Biochemist: The target is the ABC transporter ATP-binding domain protein from Streptococcus urinalis, represented by this sequence: MFFQAMMDDYAENPRLFILSTHLIQEVENYLTHVIMLKEGQVFLNESIEVVQAKSIKVQQANVSDRNIIGKKQLGSFEEYYLFDDISEDDQELILANGGKLDHYDLQTLFNYLMEV

The starting antibody Fv, numbered sequentially along each chain, is: VH: QVQLTESGPGLVAPSQSLSITCTVSGFSYNIQPSHWVRQPPGKGLEWLVVIWFPGDTDYNSALKSRLSISKDNSKSQVFLKMNSLQTDDTAMYYCARGSYMGYWGQGTTLTVSS VL: DIELTQSPATLSVTPGDSVSLSCRASQSVQAYLHWYQQKSHESPRLLIKYASTSESGIPSRFSGSGSGTDFTLSINSVETEDFGMYFCQQSYNFPYTFGGGTKLEIK

A model of the two together, with the target as the first chain:
């Protein structure tokens, strides 16, 4: 696979790789940093750790004051896609009120950010 | 470093309209929600409106008939329009950014007087 | 609209004193309450988010507590730069609302 060959070469000769792609799912696990462009301008410029930590989806909870970037109908519930920090205390509150939390991948983030 | 700068007309006659612009600079992403908040002289803060990343809006219902918010992501700008101004609309107008309004501009003064 | 009532309206203290500012909501806002400082001729500054989480760069002498309807901002050993206005704000329901403020002033 093309990206696996690049990672094999990196293991022998560590260096900076810069990739431009819309097929993010194949490379996400190898990234250290993400730059997203929209209309020729930098739209997101963050470490992969920060991006992954903020990429949170929530259902069955009041998150109306959070940075909602997308939503999806899930049977009788809506699933809210956030790009926001949720502290350990806030996660406990959401869970205690019957909500559910999970992370979503970089491809999903990219797709929501580019729709708009 | 993130900076927010409001610009507006300063002095406006009653019944006219307000148009103010918030320009965001120094930060790498435009996916944060933006708010407008006002403060009459010597008084407290009043939240007016938020625009979310997808373009959705939530307005203070008491002012909704007179308010309009929009944005231009390519210029990192957020716009507020308020119609039918009265003297009690005299206030400092702030833009703020984030889910929990962590970033604030310096504000722009609006005086409504004949 | 959810009304936030702050008390006292004014606190007069000597630097080094420890103080508590109260914010009471007209209905439960869970933990969706935030605290701001505003010094004369300045913009508001976020201190505490979601009742008890300090914003980055805020001195540790500031802390928040409470949930539901009763909230407290505590300032341990007030410093001279702490004098000014303090506002609570709820984000539980629209419209977002602010309390009337507490003025912290030198005795």
């Amino acid at each position: 696979m093309f990206f696996q060959a690049m990672m094999d070469d990196y293991a022998e000769n560590p260096r900076l790789f810069i990739l431009s792609t819309h097929l993010i799912q194949e490379v996400e696990n190898y990234l250290t940093h993400v730059i997203m462009l929209k209309e020729g301008q930098v739209f997101l410029n963050e470490s992969i750790e920060v991006v992954q930590a903020k990429s949170i989806k929530v259902q069955q909870a009041n998150v109306s004051d959070r940075n909602i970037i997308g939503k999806k109908q899930l049977g009788s519930f809506e699933e809210y896609y956030l790009f926001d920090d949720i502290s350990e205390d806030d996660q406990e509150l959401i869970l205690a009120n019957g909500g559910k939390l999970d992370h979503y991948d970089l491809q999903t983030l990219f797709n929501y950010l580019m729709e708009v | 470093q993130v900076q927010l700068t409001e610009s507006g007309p300063g002095l406006v006659a009653p019944s006219q309209s307000l148009s103010i612009t918030c320009t965001v600079s120094g930060f790498s992403y435009n996916i944060q929600p933006s708010h407008w908040v006002r403060q009459p002289p010597g008084k407290g803060l009043e939240w007016l409106v938020v625009i979310w990343f997808p373009g959705d809006t939530d307005y203070n219902s008491a002012l909704k008939s007179r308010l309009s918010i929009s944005k231009d992501n390519s210029k990192s700008q957020v716009f507020l329009k308020m119609n039918s101004l009265q003297t009690d609309d005299t206030a400092m107008y702030y833009c703020a950014r984030g889910s929990y309004m962590g970033y604030w501009g310096q504000g722009t003064t609006l005086t409504v007087s004949s | 609209d959810i009304e936030l009532t702050q008390s006292p309206a004014t606190l007069s203290v000597t630097p080094g004193d420890s103080v508590s500012l109260s914010c009471r909501a007209s209905q439960s806002v869970q933990a969706y309450l935030h605290w701001y400082q505003q010094k004369s001729h300045e913009s508001p500054r976020l201190l505490i988010k979601y009742a008890s989480t300090s914003e980055s760069g805020i001195p540790s002498r500031f802390s928040g507590s409470g949930s539901g309807t009763d909230f407290t901002l505590s300032i341990n050993s007030v410093e001279t730069e702490d004098f000014g206005m303090y506002f609570c704000q709820q984000s539980y329901n629209f419209p977002y609302t602010f309390g009337g403020g507490t003025k912290l002033e030198i005795k």

Every structure and outcome here is predicted, with no measurements involved.

Suppose someone swaps in light-chain S91N. Is that an upgrade for binding?

Structural biologist: No, a large predicted downgrade. In the parent, our best design so far, Ser91 of CDR-L3 rests against target Asp65 and hydrogen-bonds to it. The variant has no reliable pose, but asparagine may be too bulky for a spot that suits a small hydroxyl.

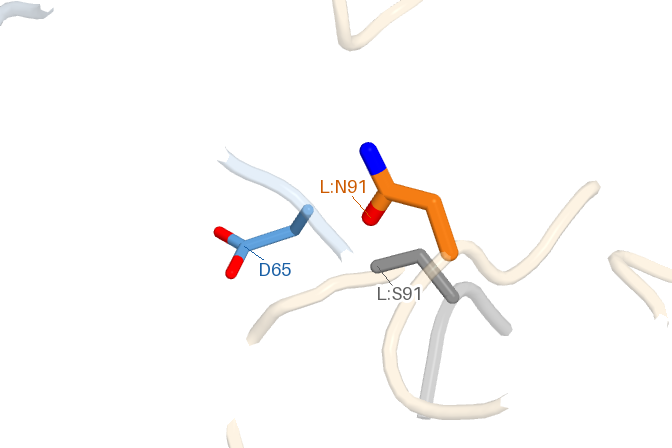
Light-chain S91N beside target Asp65, with the old side chain gray, the new one orange and the target blue. In every panel, a dashed line is a polar contact in that particular model; a bond that most other predictions lack is treated as absent in the text.

Biochemist: Does heavy-chain S28K+Y29L tend to improve or spoil binding?

Structural biologist: It is predicted to spoil it badly. In CDR-H1, Ser28 only grazes the target, while Tyr29 lies against target Leu44 and hydrogen-bonds to target Lys54. Leucine cannot make that bond, a plausible cost. However, the variant cannot be placed confidently, and neither edit can be blamed alone.

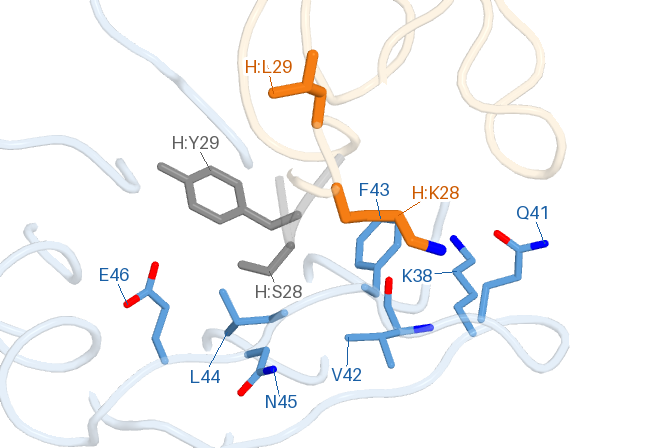
Heavy-chain S28K+Y29L laid onto the parent's pose, near target Phe43, Leu44, Asn45 and Glu46.

Biochemist: Does the heavy-chain P54D variant retain less affinity than the parent?

Structural biologist: Yes, far less, by prediction. Pro54 in CDR-H2 sits against target Ile69. With no dependable pose for the variant, I can only infer that a charge suits this hydrophobic neighbour poorly, or that the loop needs proline's rigidity.

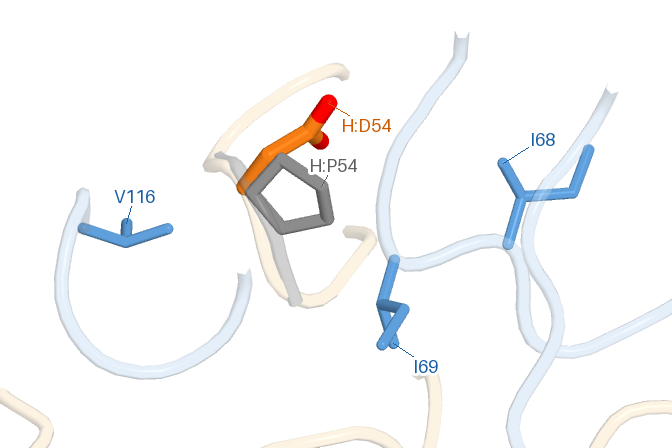
Heavy-chain P54D laid onto the parent's pose, near target Ile68, Ile69 and Val116.

Biochemist: For binding, is light-chain Y50F an upgrade or a downgrade?

Structural biologist: A steep computed downgrade. Tyr50 in CDR-L2 lies against target Asp65, Arg66 and Asp90, hydrogen-bonding to Asp65 and Arg66. Phenylalanine keeps the ring and lacks only the hydroxyl, which suggests those bonds matter, although the variant's own contacts are uncertain.

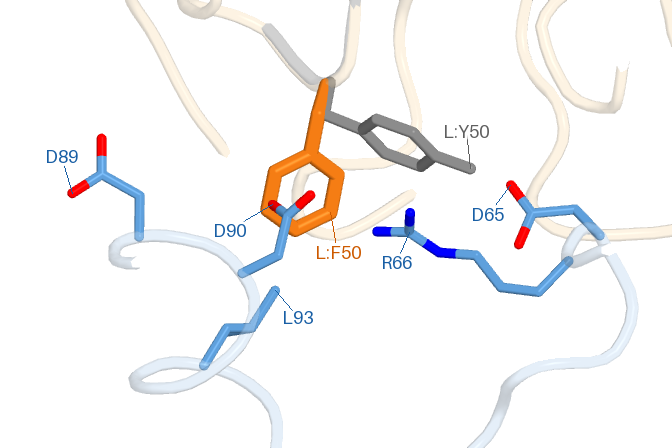
Light-chain Y50F laid onto the parent's pose, near target Asp65, Arg66 and Asp90.

Biochemist: Will the target be bound less tightly after heavy-chain Y29H?

Structural biologist: Yes, less tightly in the prediction. Tyrosine's packing against target Leu44 and its bond to target Lys54 disappear, and histidine merely brushes target Phe43 and Glu46. The smaller ring probably lacks the reach to do either job.

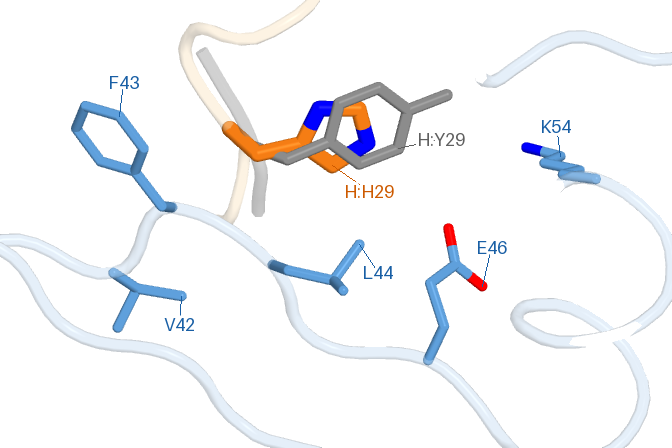
Heavy-chain Y29H with target Phe43, Leu44, Glu46 and Lys54.

Biochemist: Suppose light-chain S91V goes in. Would that be an upgrade?

Structural biologist: No, binding is expected to fall sharply. Valine replaces the hydroxyl that bonds to target Asp65 with a branched hydrocarbon. No trustworthy pose emerges, but it would presumably crowd the carboxylate while offering it no polar partner.

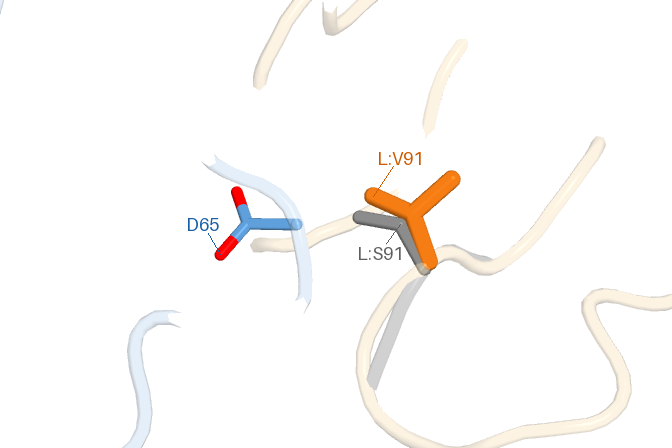
Light-chain S91V beside target Asp65.

Biochemist: Tell me whether heavy-chain N30K tends to improve or spoil binding.

Structural biologist: It spoils predicted binding severely. Asn30 in CDR-H1 hardly reaches target Phe43, and the variant's placement is unresolved, so the contacts do not explain this loss. A lightly engaged residue is not necessarily free to change.

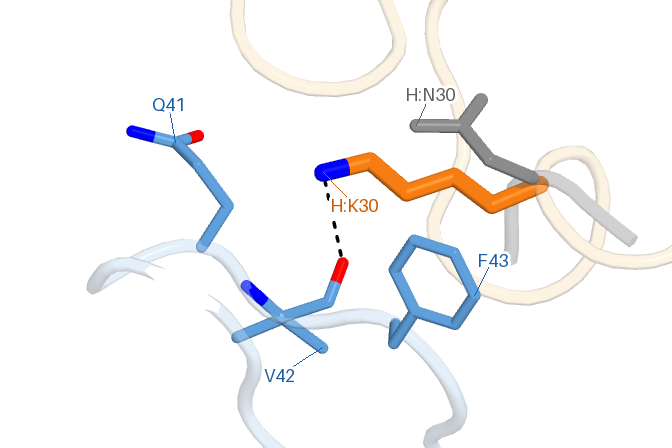
Heavy-chain N30K near target Gln41, Val42 and Phe43.

Biochemist: Does heavy-chain P33Q retain less affinity than the parent?

Structural biologist: No, it is predicted to hold more, and it becomes the parent. Pro33 in CDR-H1 leans on target Asn67. Glutamine keeps that contact and adds hydrogen bonds to the backbone of target Asp65 and Arg66, which proline cannot donate.

The neighbours adjust too. Heavy-chain Trp52 shifts from target Asp65 to Asn67 and bonds to the Arg66 backbone, while heavy-chain Phe53 leaves target Ile69. Fuller pairing with the target loop's backbone may explain the gain.

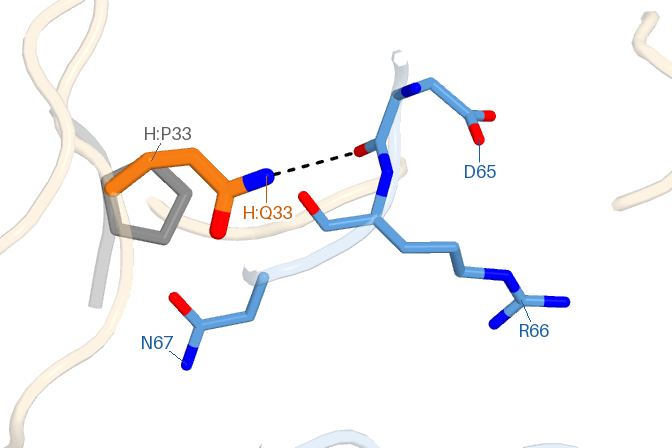
Heavy-chain P33Q with target Asp65, Arg66 and Asn67.

Biochemist: Is light-chain S91R an upgrade or a downgrade for binding?

Structural biologist: A large downgrade, as modelled. Arginine still touches target Asp65 and replaces serine's hydrogen bond with a salt bridge. But heavy-chain Trp52 loses its hold on target Arg66 and Asn67, and light-chain Tyr96 stops packing against target Asp65. New contacts elsewhere, including heavy-chain Tyr100 bonding to target Arg66, apparently do not compensate. Taken with asparagine and valine, this suggests that a small hydroxyl matters more here than complementary charge.

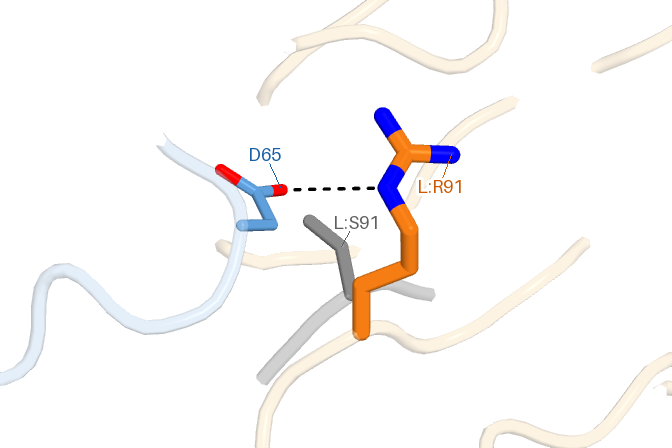
Light-chain S91R beside target Asp65.

Biochemist: Will the target be bound less tightly after heavy-chain W52Y+Y100G?

Structural biologist: No, the prediction is tighter binding, and both edits carry forward. In CDR-H2, Trp52 bonds to the backbone of target Arg66 and contacts target Asn67 and Ile68. Tyrosine keeps the Ile68 contact but settles against target Ser64, bonding to its backbone. In CDR-H3, Tyr100 has no persistent contact, whereas glycine pairs backbone to backbone with target Asp65.

Heavy-chain Asp56 also gains a salt bridge to target Lys71, and heavy-chain Phe53 regains target Ile69, though heavy-chain Ile31 loses some contacts. Smaller side chains may let the loops approach more closely, but the credit cannot be divided between the edits.

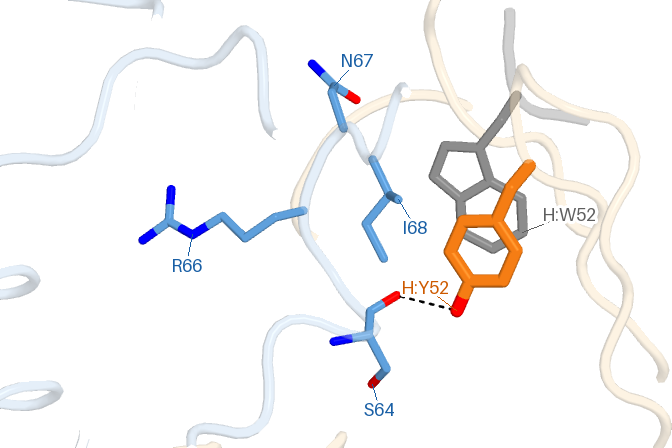
Heavy-chain W52Y with target Ser64, Arg66, Asn67 and Ile68.

Biochemist: Suppose someone introduces heavy-chain M101L + light-chain Y96F. Is that an upgrade?

Structural biologist: No, predicted binding is more of a wash, so the parent stays. Neither methionine nor leucine at that CDR-H3 position steadily touches the target. Tyr96 in CDR-L3 hydrogen-bonds to target Ser64 and the Ser64 and Asp65 backbone, while phenylalanine simply rests against Asp65.

Meanwhile, heavy-chain Ile31 and Gln33 gain bonds from their backbones to target Asn67, and heavy-chain Tyr29 loses packing against target Leu44, Glu46 and Phe83. The gains and losses may cancel.

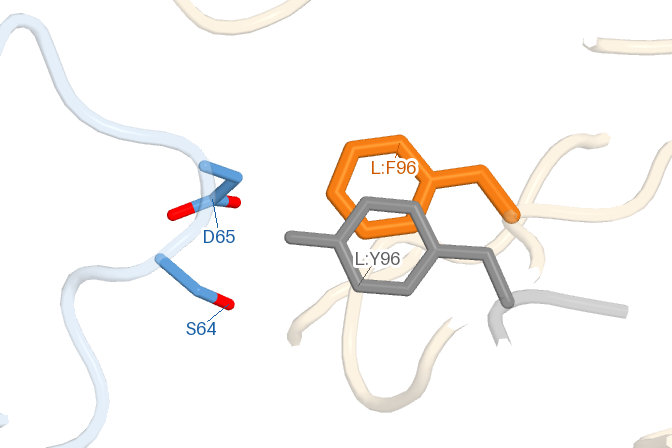
Light-chain Y96F with target Ser64 and Asp65.

Biochemist: Does heavy-chain Q33P tend to improve binding or spoil it?

Structural biologist: It improves computed binding, so the parent takes proline back. Glutamine at this stage touches target Asp65 and bonds to the Arg66 backbone, but no longer bonds to Asp65 or packs against Asn67. Proline restores the Asn67 packing, and heavy-chain Ser99 gains a bond to the target's Asp65 backbone.

The preference has therefore reversed since W52Y+Y100G. Perhaps glutamine has less to offer once heavy-chain Gly100 engages that same backbone.

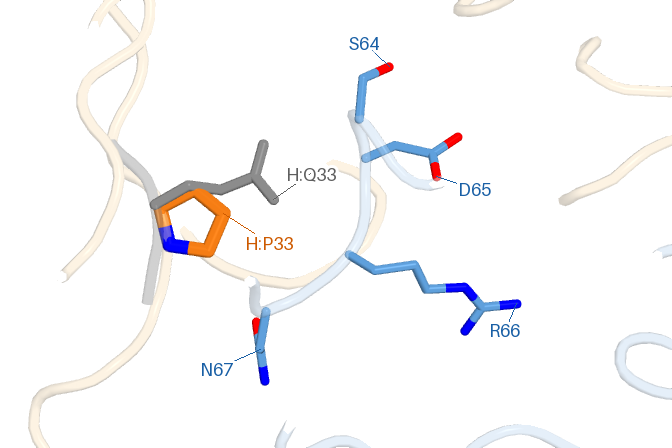
Heavy-chain Q33P with target Ser64, Asp65, Arg66 and Asn67.

Biochemist: Does the heavy-chain P33K variant retain less affinity than the parent?

Structural biologist: Yes, it is expected to retain much less. Lysine trades proline's packing against target Asn67 for Arg66, bonds to the target backbone at Asp65 and Arg66, and bonds through its own backbone to Asn67. Among other shifts, heavy-chain Tyr52 stops packing against target Ser64, and heavy-chain Ser99 moves its bond from target Asp65 to Asn67. A long, positive side chain beside the target's arginine may cost more than its hydrogen bonds return.

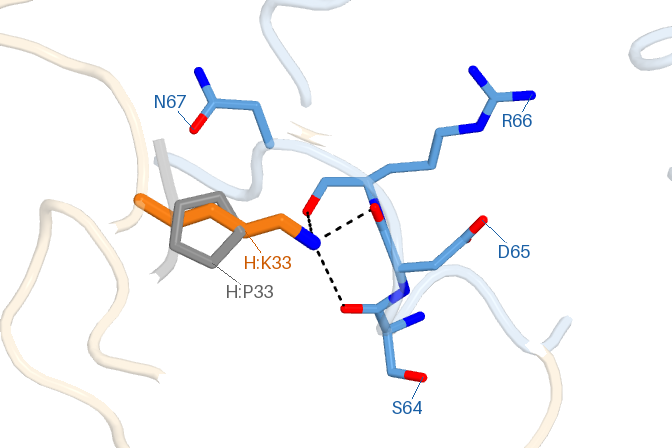
Heavy-chain P33K with target Ser64, Asp65, Arg66 and Asn67.

Biochemist: For binding, is light-chain F94T an upgrade or a downgrade?

Structural biologist: A predicted downgrade. Phe94 in CDR-L3 covers target Ser64, whereas threonine makes no lasting contact. Light-chain His34 gains a bond to target Asp65, but heavy-chain Ser99 and light-chain Tyr96 lose theirs to its backbone, and light-chain Ser91 loses its bond to target Asn62. The ring may help seat the target loop for its neighbours.

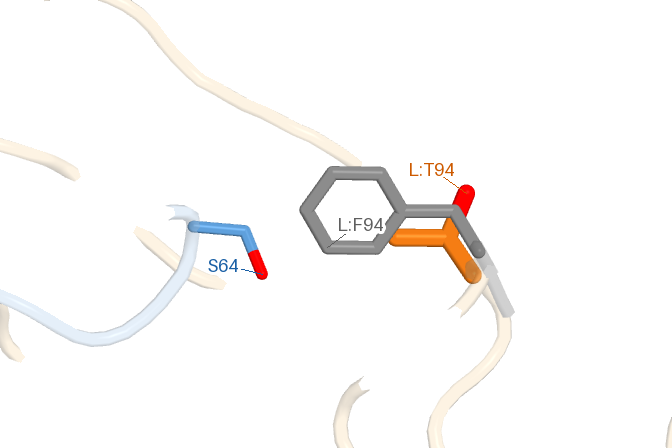
Light-chain F94T beside target Ser64.

Biochemist: Will the target be held less tightly after light-chain Y92N?

Structural biologist: No, about equally tightly by prediction, and the parent is kept. Tyr92 in CDR-L3 bonds through its backbone to target Asn62, which the new asparagine only skims. That suggests neither this bond nor the ring contributes much.

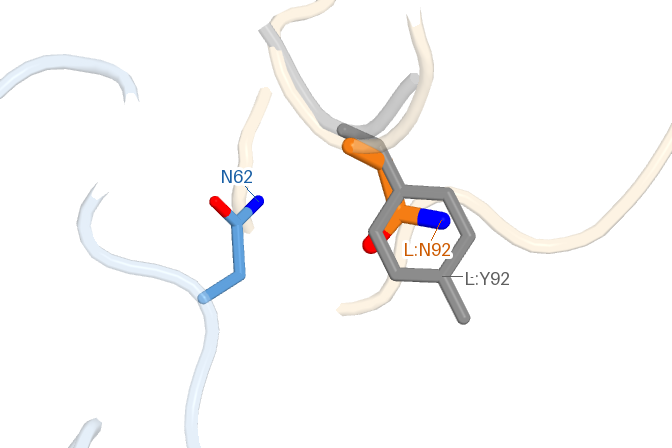
Light-chain Y92N beside target Asn62.

Biochemist: Which design is best overall?

Structural biologist: The one carrying just heavy-chain W52Y+Y100G, since position 33 has returned to proline. Its predicted binding is far better than the start's, and its interface is modelled confidently: VH: QVQLTESGPGLVAPSQSLSITCTVSGFSYNIQPSHWVRQPPGKGLEWLVVIYFPGDTDYNSALKSRLSISKDNSKSQVFLKMNSLQTDDTAMYYCARGSGMGYWGQGTTLTVSS VL: DIELTQSPATLSVTPGDSVSLSCRASQSVQAYLHWYQQKSHESPRLLIKYASTSESGIPSRFSGSGSGTDFTLSINSVETEDFGMYFCQQSYNFPYTFGGGTKLEIK

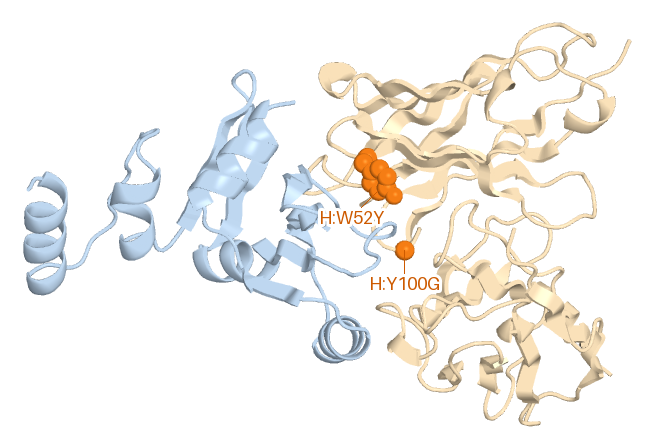
The final complex, with the target pale blue, the binder pale orange and the side chains that differ from the start as orange spheres.

Biochemist: What does this target want from a binder?

Structural biologist: The predictions favor a close, hydrogen-bonded fit around the target loop from Asn62 to Ile68, especially Asp65. On the light chain, that means tyrosine's hydroxyl at 50, a small serine at 91 and an aromatic ring at 94. On the heavy chain, it means Tyr52 and Gly100 together, reaching the target backbone. Alongside that pair, proline is preferred at 33, although glutamine does better without it.

They also favor hydrophobic cover for target Phe43 and Ile69, a patch met by heavy-chain Ile31, Phe53 and Pro54, with heavy-chain Tyr29 reaching target Leu44 and Glu46. Heavy-chain Asp56 and Ser99 pair with target Lys71 and Asp84 respectively, though no edit tests them.

The predictions argue against enlarging light-chain Ser91, removing the light-chain Tyr50 hydroxyl, shrinking heavy-chain Tyr29 or light-chain Phe94, and placing lysine at heavy-chain 30 or 33 or aspartate at heavy-chain 54. They favor a new polar contact when the surrounding fit can accommodate it.